Biochemist: The target is a cold shock-like protein from 16SrX: MSEKETKHCTEKIKGVCRWFNKDKGFGFLQKLDSDSQDIFFHQTDIKCEGFRSLDEGEEVEFTLVQGEKGPQAIEIVRFTKQSIK

The starting antibody Fv is: VH: EVQLQESGPSLVKPSQTLSLTCSVTGDSINILEWSWIRKFPGNKLEYMGYILFDGDTSYHPSLKSRISITRDTSKNQHYLQLSSVTTEDTATYYCANGNFLYWGEGTLVTVSA VL: DIVLTQSPATLSVTPGDSVSLSCRASQSVRLLLHWYQQKSHESPRLLIKYISQSLSGIPSRFSGSGSGTDFTLSINSVETEDFGMYFCQQARGDSSTFGGGTKLEIK

Here is the predicted structure of the unmutated complex.
């Protein structure tokens, strides 16, 4: 009788963390599939269970929005390698 | 499209300060980071440091005591200063954006007595 | 610091040959491995980002591959405009480094 929540996969953009400054709490992502510029993100937009940070070179999925400083990434989720048994 | 152009003296004497300007034209409003790179004789490239949209800088540790990167947003320019130069600082200097998609044409600076 | 070793230092070929240029890192660089072309009297030009992603306008004869510490730039059927220097780069923030380059020249 537990609720099962069925969610359709929402479109997310694949990206990579180019740079993250833990002291300032922000960094830059880049899309993996285009010539795009750096995309600003704040640590509070990282969806994870612990301290909100990313490592350089870490793959992510995110939603692109228009922020005060131009394009901004939100709803950032680490790409999880789940092919290992 | 974004264009970058370096300018400054081509000859600097040892112990002086090397000062270069990067002038940016075109649609650069969304560029968040600007970098300086140099190429030594013998084709070795060295990343020197960056300046961010908020004015913060970071420098390669080997240059940290001698380097300064600054900007003037009203002129759409950023600047490199490298103090106490020696002949080992002879190189072609480039400015670029942070993801290295856009590069200036480069300017050769010779350090010679 | 991460050291990038490119080999060979010089590669002499005839137009139409297919070639591979090697870049080896002293430690893993994840996805942060990029390739540049620099022709005489020109600035570096980004060809491939994140190991294998070609930039807009780069001819399809250029491709990148590799993982971990071993990376390859391949040029299928070299054309005369391809001669010049090729550099790999590991692009971690303020610790970025470049390889020593491979010169691609006409035989």
């Amino acid at each position: 009788m537990s609720e099962k929540e069925t969610k359709h996969c929402t479109e997310k953009i694949k990206g990579v963390c180019r740079w993250f400054n833990k002291d300032k709490g922000f960094g830059f992502l880049q899309k993996l599939d285009s010539d795009s510029q750096d995309i600003f993100f704040h640590q509070t937009d990282i969806k994870c269970e612990g301290f909100r940070s990313l490592d350089e070179g870490e793959e992510v999925e995110f939603t692109l929005v228009q922020g005060e400083k131009g394009p901004q990434a939100i709803e950032i989720v680490r790409f999880t390698k789940q092919s290992i048994k | 499209e974004v264009q970058l152009q370096e300018s400054g003296p081509s000859l600097v004497k040892p112990s002086q300060t090397l000062s270069l300007t990067c002038s940016v034209t075109g649609d650069s409003i969304n560029i968040l980071e600007w970098s300086w790179i140099r190429k030594f004789p013998g084709n070795k490239l060295e990343y020197m440091g960056y300046i961010l949209f908020d004015g913060d800088t970071s420098y390669h540790p080997s240059l940290k005591s001698r380097i300064s990167i600054t900007r003037d947003t009203s002129k759409n320019q950023h600047y490199l200063q490298l103090s106490s130069v020696t002949t080992e600082d002879t190189a072609t200097y480039y400015c670029a954006n942070g993801n290295f998609l856009y590069w200036g044409e480069g300017t050769l600076v010779t350090v010679s007595a | 610091d991460i050291v990038l070793t490119q080999s060979p230092a010089t590669l002499s070929v005839t137009p139409g040959d297919s070639v591979s240029l090697s870049c080896r890192a002293s430690q893993s660089v994840r996805l942060l491995l990029h390739w540049y072309q620099q022709k005489s009297h020109e600035s570096p030009r980004l060809l491939i980002k994140y190991i294998s992603q070609s930039l807009s306008g780069i001819p399809s004869r250029f491709s990148g591959s590799g993982s971990g510490t071993d990376f390859t730039l391949s040029i299928n059927s070299v054309e005369t405009e391809d001669f010049g220097m090729y550099f790999c780069q590991q692009a971690r923030g303020d610790s970025s480094t470049f390889g020593g380059g491979t010169k691609l020249e006409i035989k």

Where does it sit?

Structural biologist: Across strands bearing R18, Q30 and the aromatics W19, F26, F28 and F40, and on loops carrying K24, D33 to D38, D55 and E56. H: and L: mark the antibody's heavy and light chains, each numbered sequentially; unprefixed residues are the target's. Every structure and outcome here is computed, not measured.

Biochemist: What do H:Y50I and H:N97K do in the first round?

Structural biologist: They are predicted to weaken binding greatly. H:Y50's hydrogen bond to W19 disappears, H:K97 finds no steady partner, and H:L52 and H:F53 lose some aromatic packing. The starting design remains the parent.

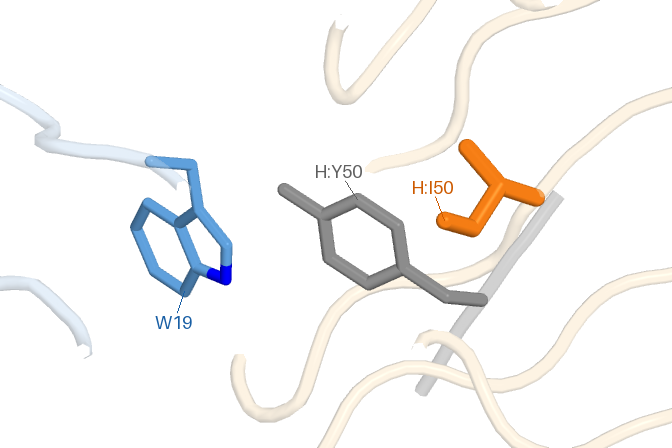
H:Y50I beside W19, with the old side chain gray, the new one orange and target residues blue. These views use one predicted model apiece and draw its polar contacts as dashes; the description keeps to bonds found in a majority of the models.

Biochemist: And H:F53Y with L:L32D?

Structural biologist: The predicted effect is strongly negative. In the parent, H:F53 rests on F26, F28 and F40, and L:L32 on E56 and G57. The variant cannot be placed reliably, though aspartate beside E56 might be repelled.

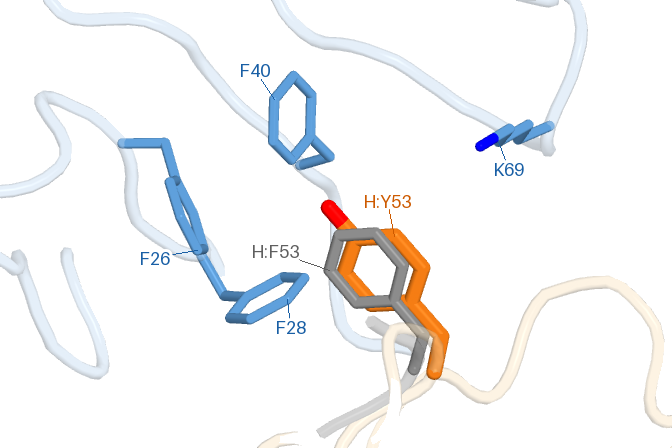
H:F53Y with F26, F28, F40 and K69.

Biochemist: What about H:I31Y with H:G98E?

Structural biologist: That pair is expected to hurt badly, leaving the pose uncertain. H:I31 only grazes Q37, while H:G98's backbone hydrogen-bonds to R18. Perhaps there is no room for glutamate, but either mutation could be responsible.

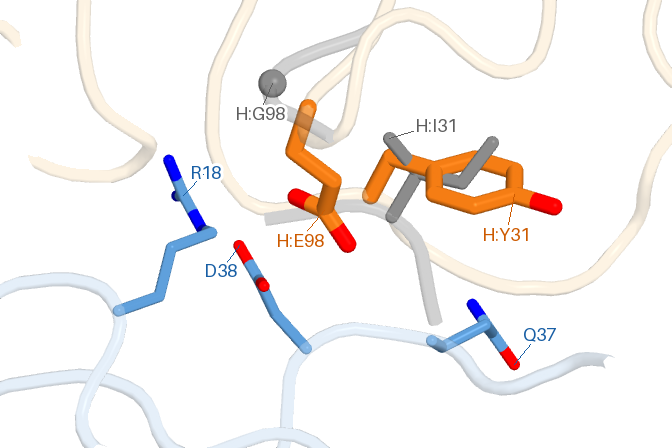
H:G98E and H:I31Y with R18, Q37 and D38.

Biochemist: H:L101T with L:L32Y?

Structural biologist: This variant is predicted to bind far worse, again without a dependable pose. H:L101 merely brushes D35 and Q37, so I suspect the loss of L:L32's fit against E56 and G57, although neither replacement there comes alone.

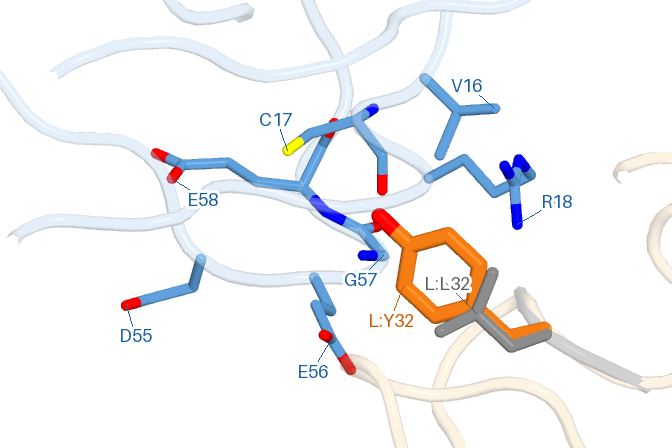
L:L32Y laid onto the parent's pose, near V16 to R18 and D55 to E58.

Biochemist: And L:L31Y by itself?

Structural biologist: It is predicted to bind much more weakly. The leucine lies against E59; with tyrosine, no trustworthy arrangement emerges. A rigid, bulky ring may not fit there.

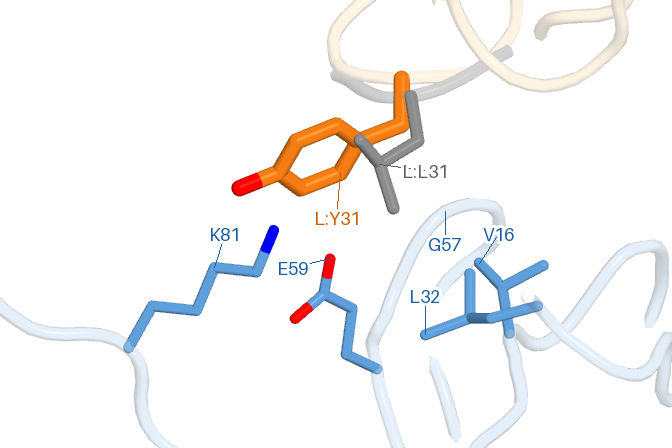
L:L31Y with V16, L32, G57, E59 and K81.

Biochemist: How do L:Q53R and L:A91G fare?

Structural biologist: They are predicted to strengthen binding, and become part of the parent. Arginine keeps glutamine's packing on the target's L32 and trades a backbone hydrogen bond for a salt bridge to D33. Positive charge plausibly suits this acidic loop. L:91 has no steady contact either way, but could still contribute.

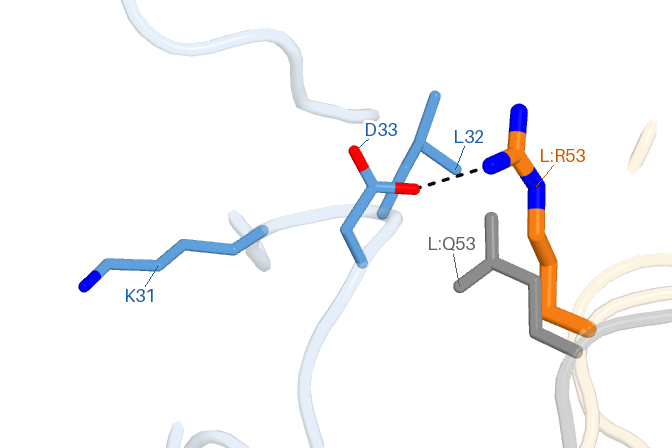
L:Q53R with K31, L32 and D33.

Biochemist: Next, L:L55A with L:R92K?

Structural biologist: The predicted effect is positive, so both carry forward. Alanine largely withdraws from D35, which now forms a salt bridge with L:K49, and L:R53 gains a hydrogen bond to L32's backbone. Removing leucine may let the charges meet. L:92 only skims E56, before and after.

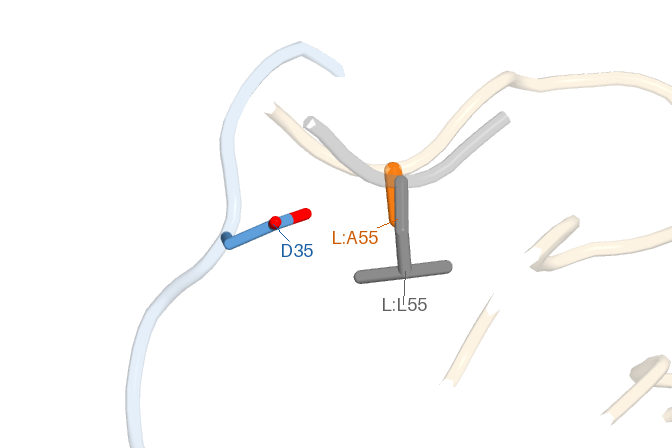
L:L55A beside D35.

Biochemist: L:L31M with L:D94S?

Structural biologist: Predicted binding is essentially unchanged, and the parent stays. Methionine packs on E59 as leucine does, perhaps fitting where tyrosine cannot because it flexes. Serine gives up L:D94's hydrogen bond to W19 without evident net cost.

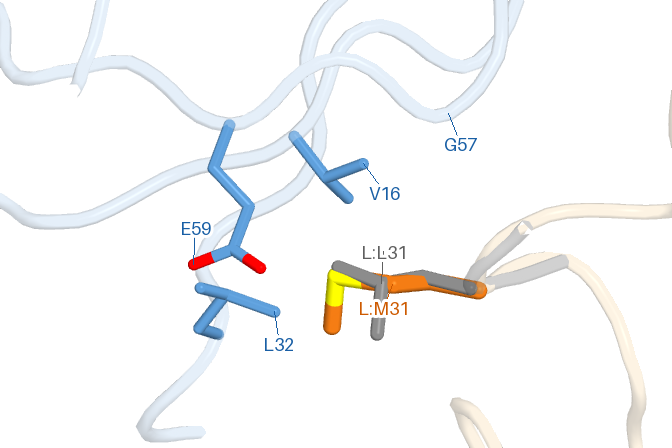
L:L31M with V16, L32, G57 and E59.

Biochemist: What happens with H:N99Q and H:L101H?

Structural biologist: They are predicted to weaken binding and are dropped. H:N99 hydrogen-bonds to Q30 and the S36 backbone; the longer glutamine only packs, against R18 and Q30. H:101 shifts from D35 to S36. The lost hydrogen bonds are a plausible cause.

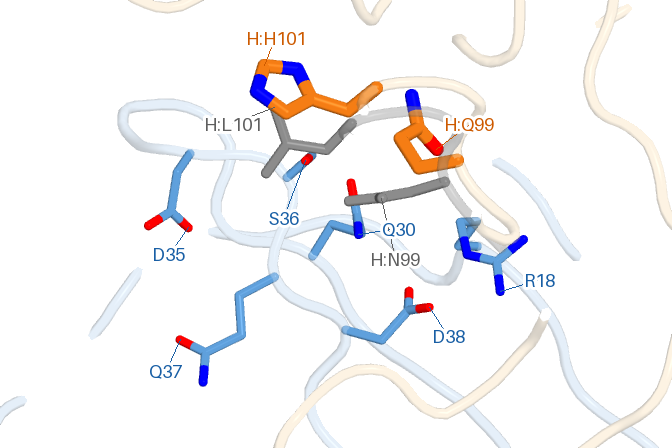
H:N99Q and H:L101H with R18, Q30 and D35 to D38.

Biochemist: And H:E33M?

Structural biologist: It is predicted to bind more tightly, giving a new parent. Glutamate forms a salt bridge with R18 but sits near the like-charged D38. Methionine instead packs on W19 and F28, while H:V2, H:D27 and H:L32 gain contact with Q37. Nonpolar packing and relief from repulsion apparently outweigh the salt bridge.

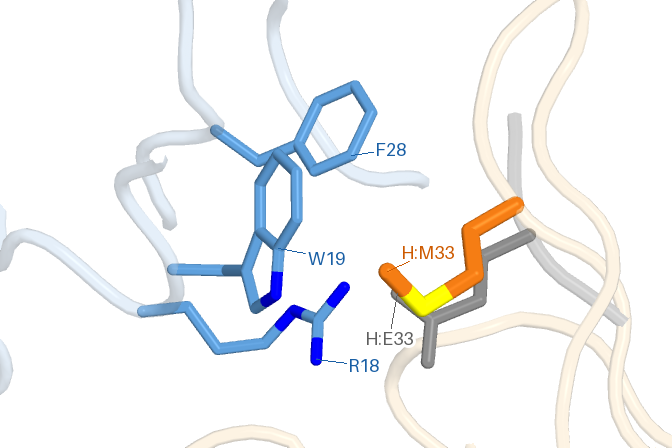
H:E33M with R18, W19 and F28.

Biochemist: What does H:L32Q do?

Structural biologist: The predicted effect is neutral, so leucine stays. It packs on F28, Q37 and D38, whereas glutamine leaves F28 and hydrogen-bonds to Q37 and the D38 backbone. H:D27 and H:N97 lose their bonds to Q37, so the changes may cancel.

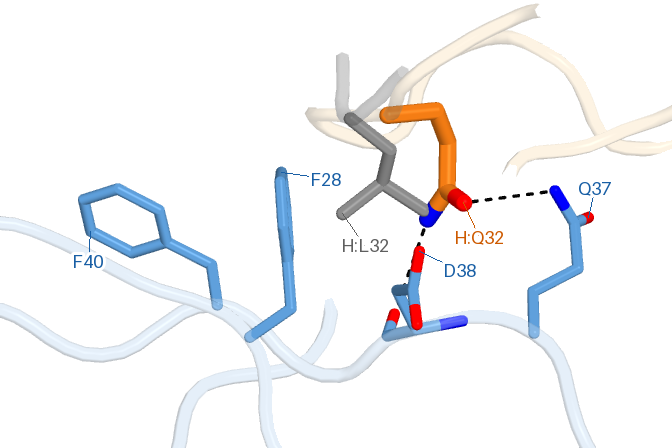
H:L32Q with F28, Q37, D38 and F40.

Biochemist: L:G91R?

Structural biologist: It is expected to make little difference and is not kept. Glycine hardly reaches R18 or E56. Arginine hydrogen-bonds to Q30, but brings positive charge near R18, and H:N99 loses its own bond to Q30.

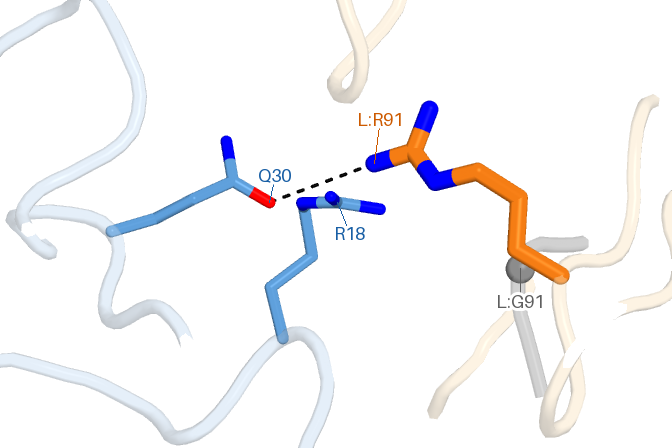
L:G91R with R18 and Q30.

Biochemist: How about H:Y50L with L:K92R?

Structural biologist: This variant is predicted to bind worse, and the parent stands. H:Y50 now only grazes W19, leucine makes no steady contact, and L:92 remains at the fringe of E56. As with isoleucine at H:50, H:L52 loses its packing on F28, so the tyrosine may support its neighbours.

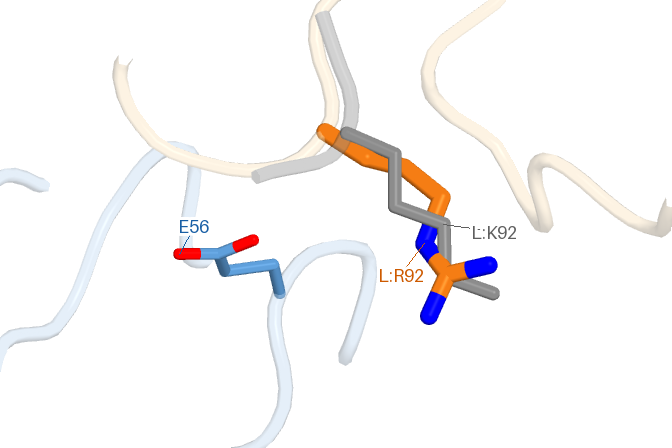
L:K92R beside E56.

Biochemist: And L:R53T with L:G91L?

Structural biologist: They are expected to hurt and are left behind. The short threonine loses arginine's hydrogen bond and most of its contact with L32. L:L91 gains packing and a backbone hydrogen bond at R18, while H:N99 stops packing there. I suspect L:53, but the pairing leaves that open.

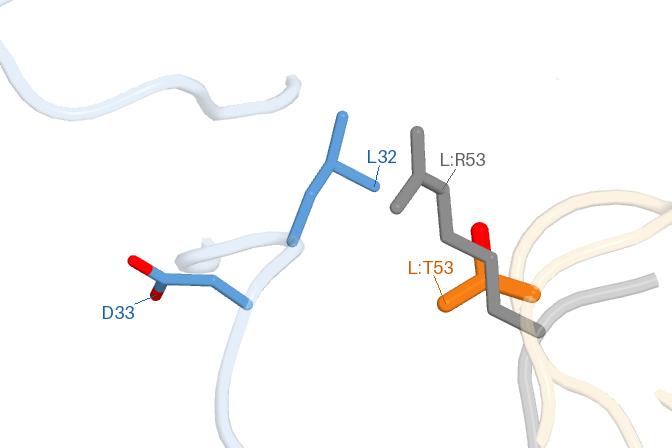
L:R53T with L32 and D33.

Biochemist: What about L:Y50N?

Structural biologist: It is predicted to bind about as well, and is not adopted. Tyrosine covers V16, Q30 and L32; asparagine keeps only L32, and H:N99 moves from Q30 to D38. The contacts do not explain why this costs so little.

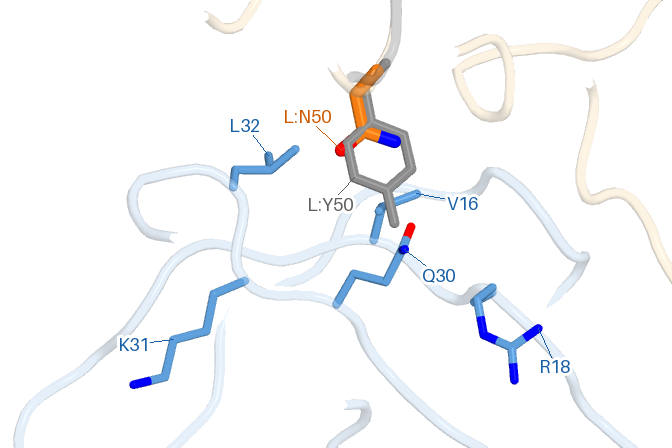
L:Y50N with V16, R18, Q30, K31 and L32.

Biochemist: Which design is best overall?

Structural biologist: The one carrying H:E33M, L:Q53R, L:L55A, L:A91G and L:R92K. It is predicted to bind far better than the start, with a confidently modelled interface.

Its sequence is: VH: EVQLQESGPSLVKPSQTLSLTCSVTGDSINILMWSWIRKFPGNKLEYMGYILFDGDTSYHPSLKSRISITRDTSKNQHYLQLSSVTTEDTATYYCANGNFLYWGEGTLVTVSA VL: DIVLTQSPATLSVTPGDSVSLSCRASQSVRLLLHWYQQKSHESPRLLIKYISRSASGIPSRFSGSGSGTDFTLSINSVETEDFGMYFCQQGKGDSSTFGGGTKLEIK

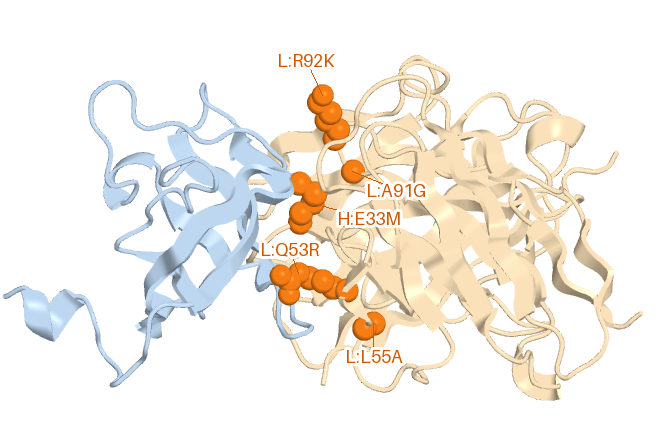
The final complex, target pale blue and antibody pale orange, with side chains that differ from the start as orange spheres.

Biochemist: So what does this target want?

Structural biologist: The predictions favor nonpolar side chains at H:33, H:52 and H:53 over its aromatic patch, with methionine at H:33 the one gain traced to a single mutation. Around that patch, the best design sets H:D54 and H:D56 against K24, L:R30 against D55, and H:G98's backbone against R18. The acidic D33 to D35 loop seems to suit basic residues at L:49 and L:53 and a small one at L:55, although L:R53 finally holds L32 rather than D33.

The predictions also favor leucine or methionine at L:31 and, less certainly because the evidence comes from pairs, keeping H:Y50, H:G98, H:N99 and L:L32. They argue against tyrosine at L:31 and glutamate at H:33, and suggest that a new hydrogen bond gains little when a neighbour loses one to the same partner.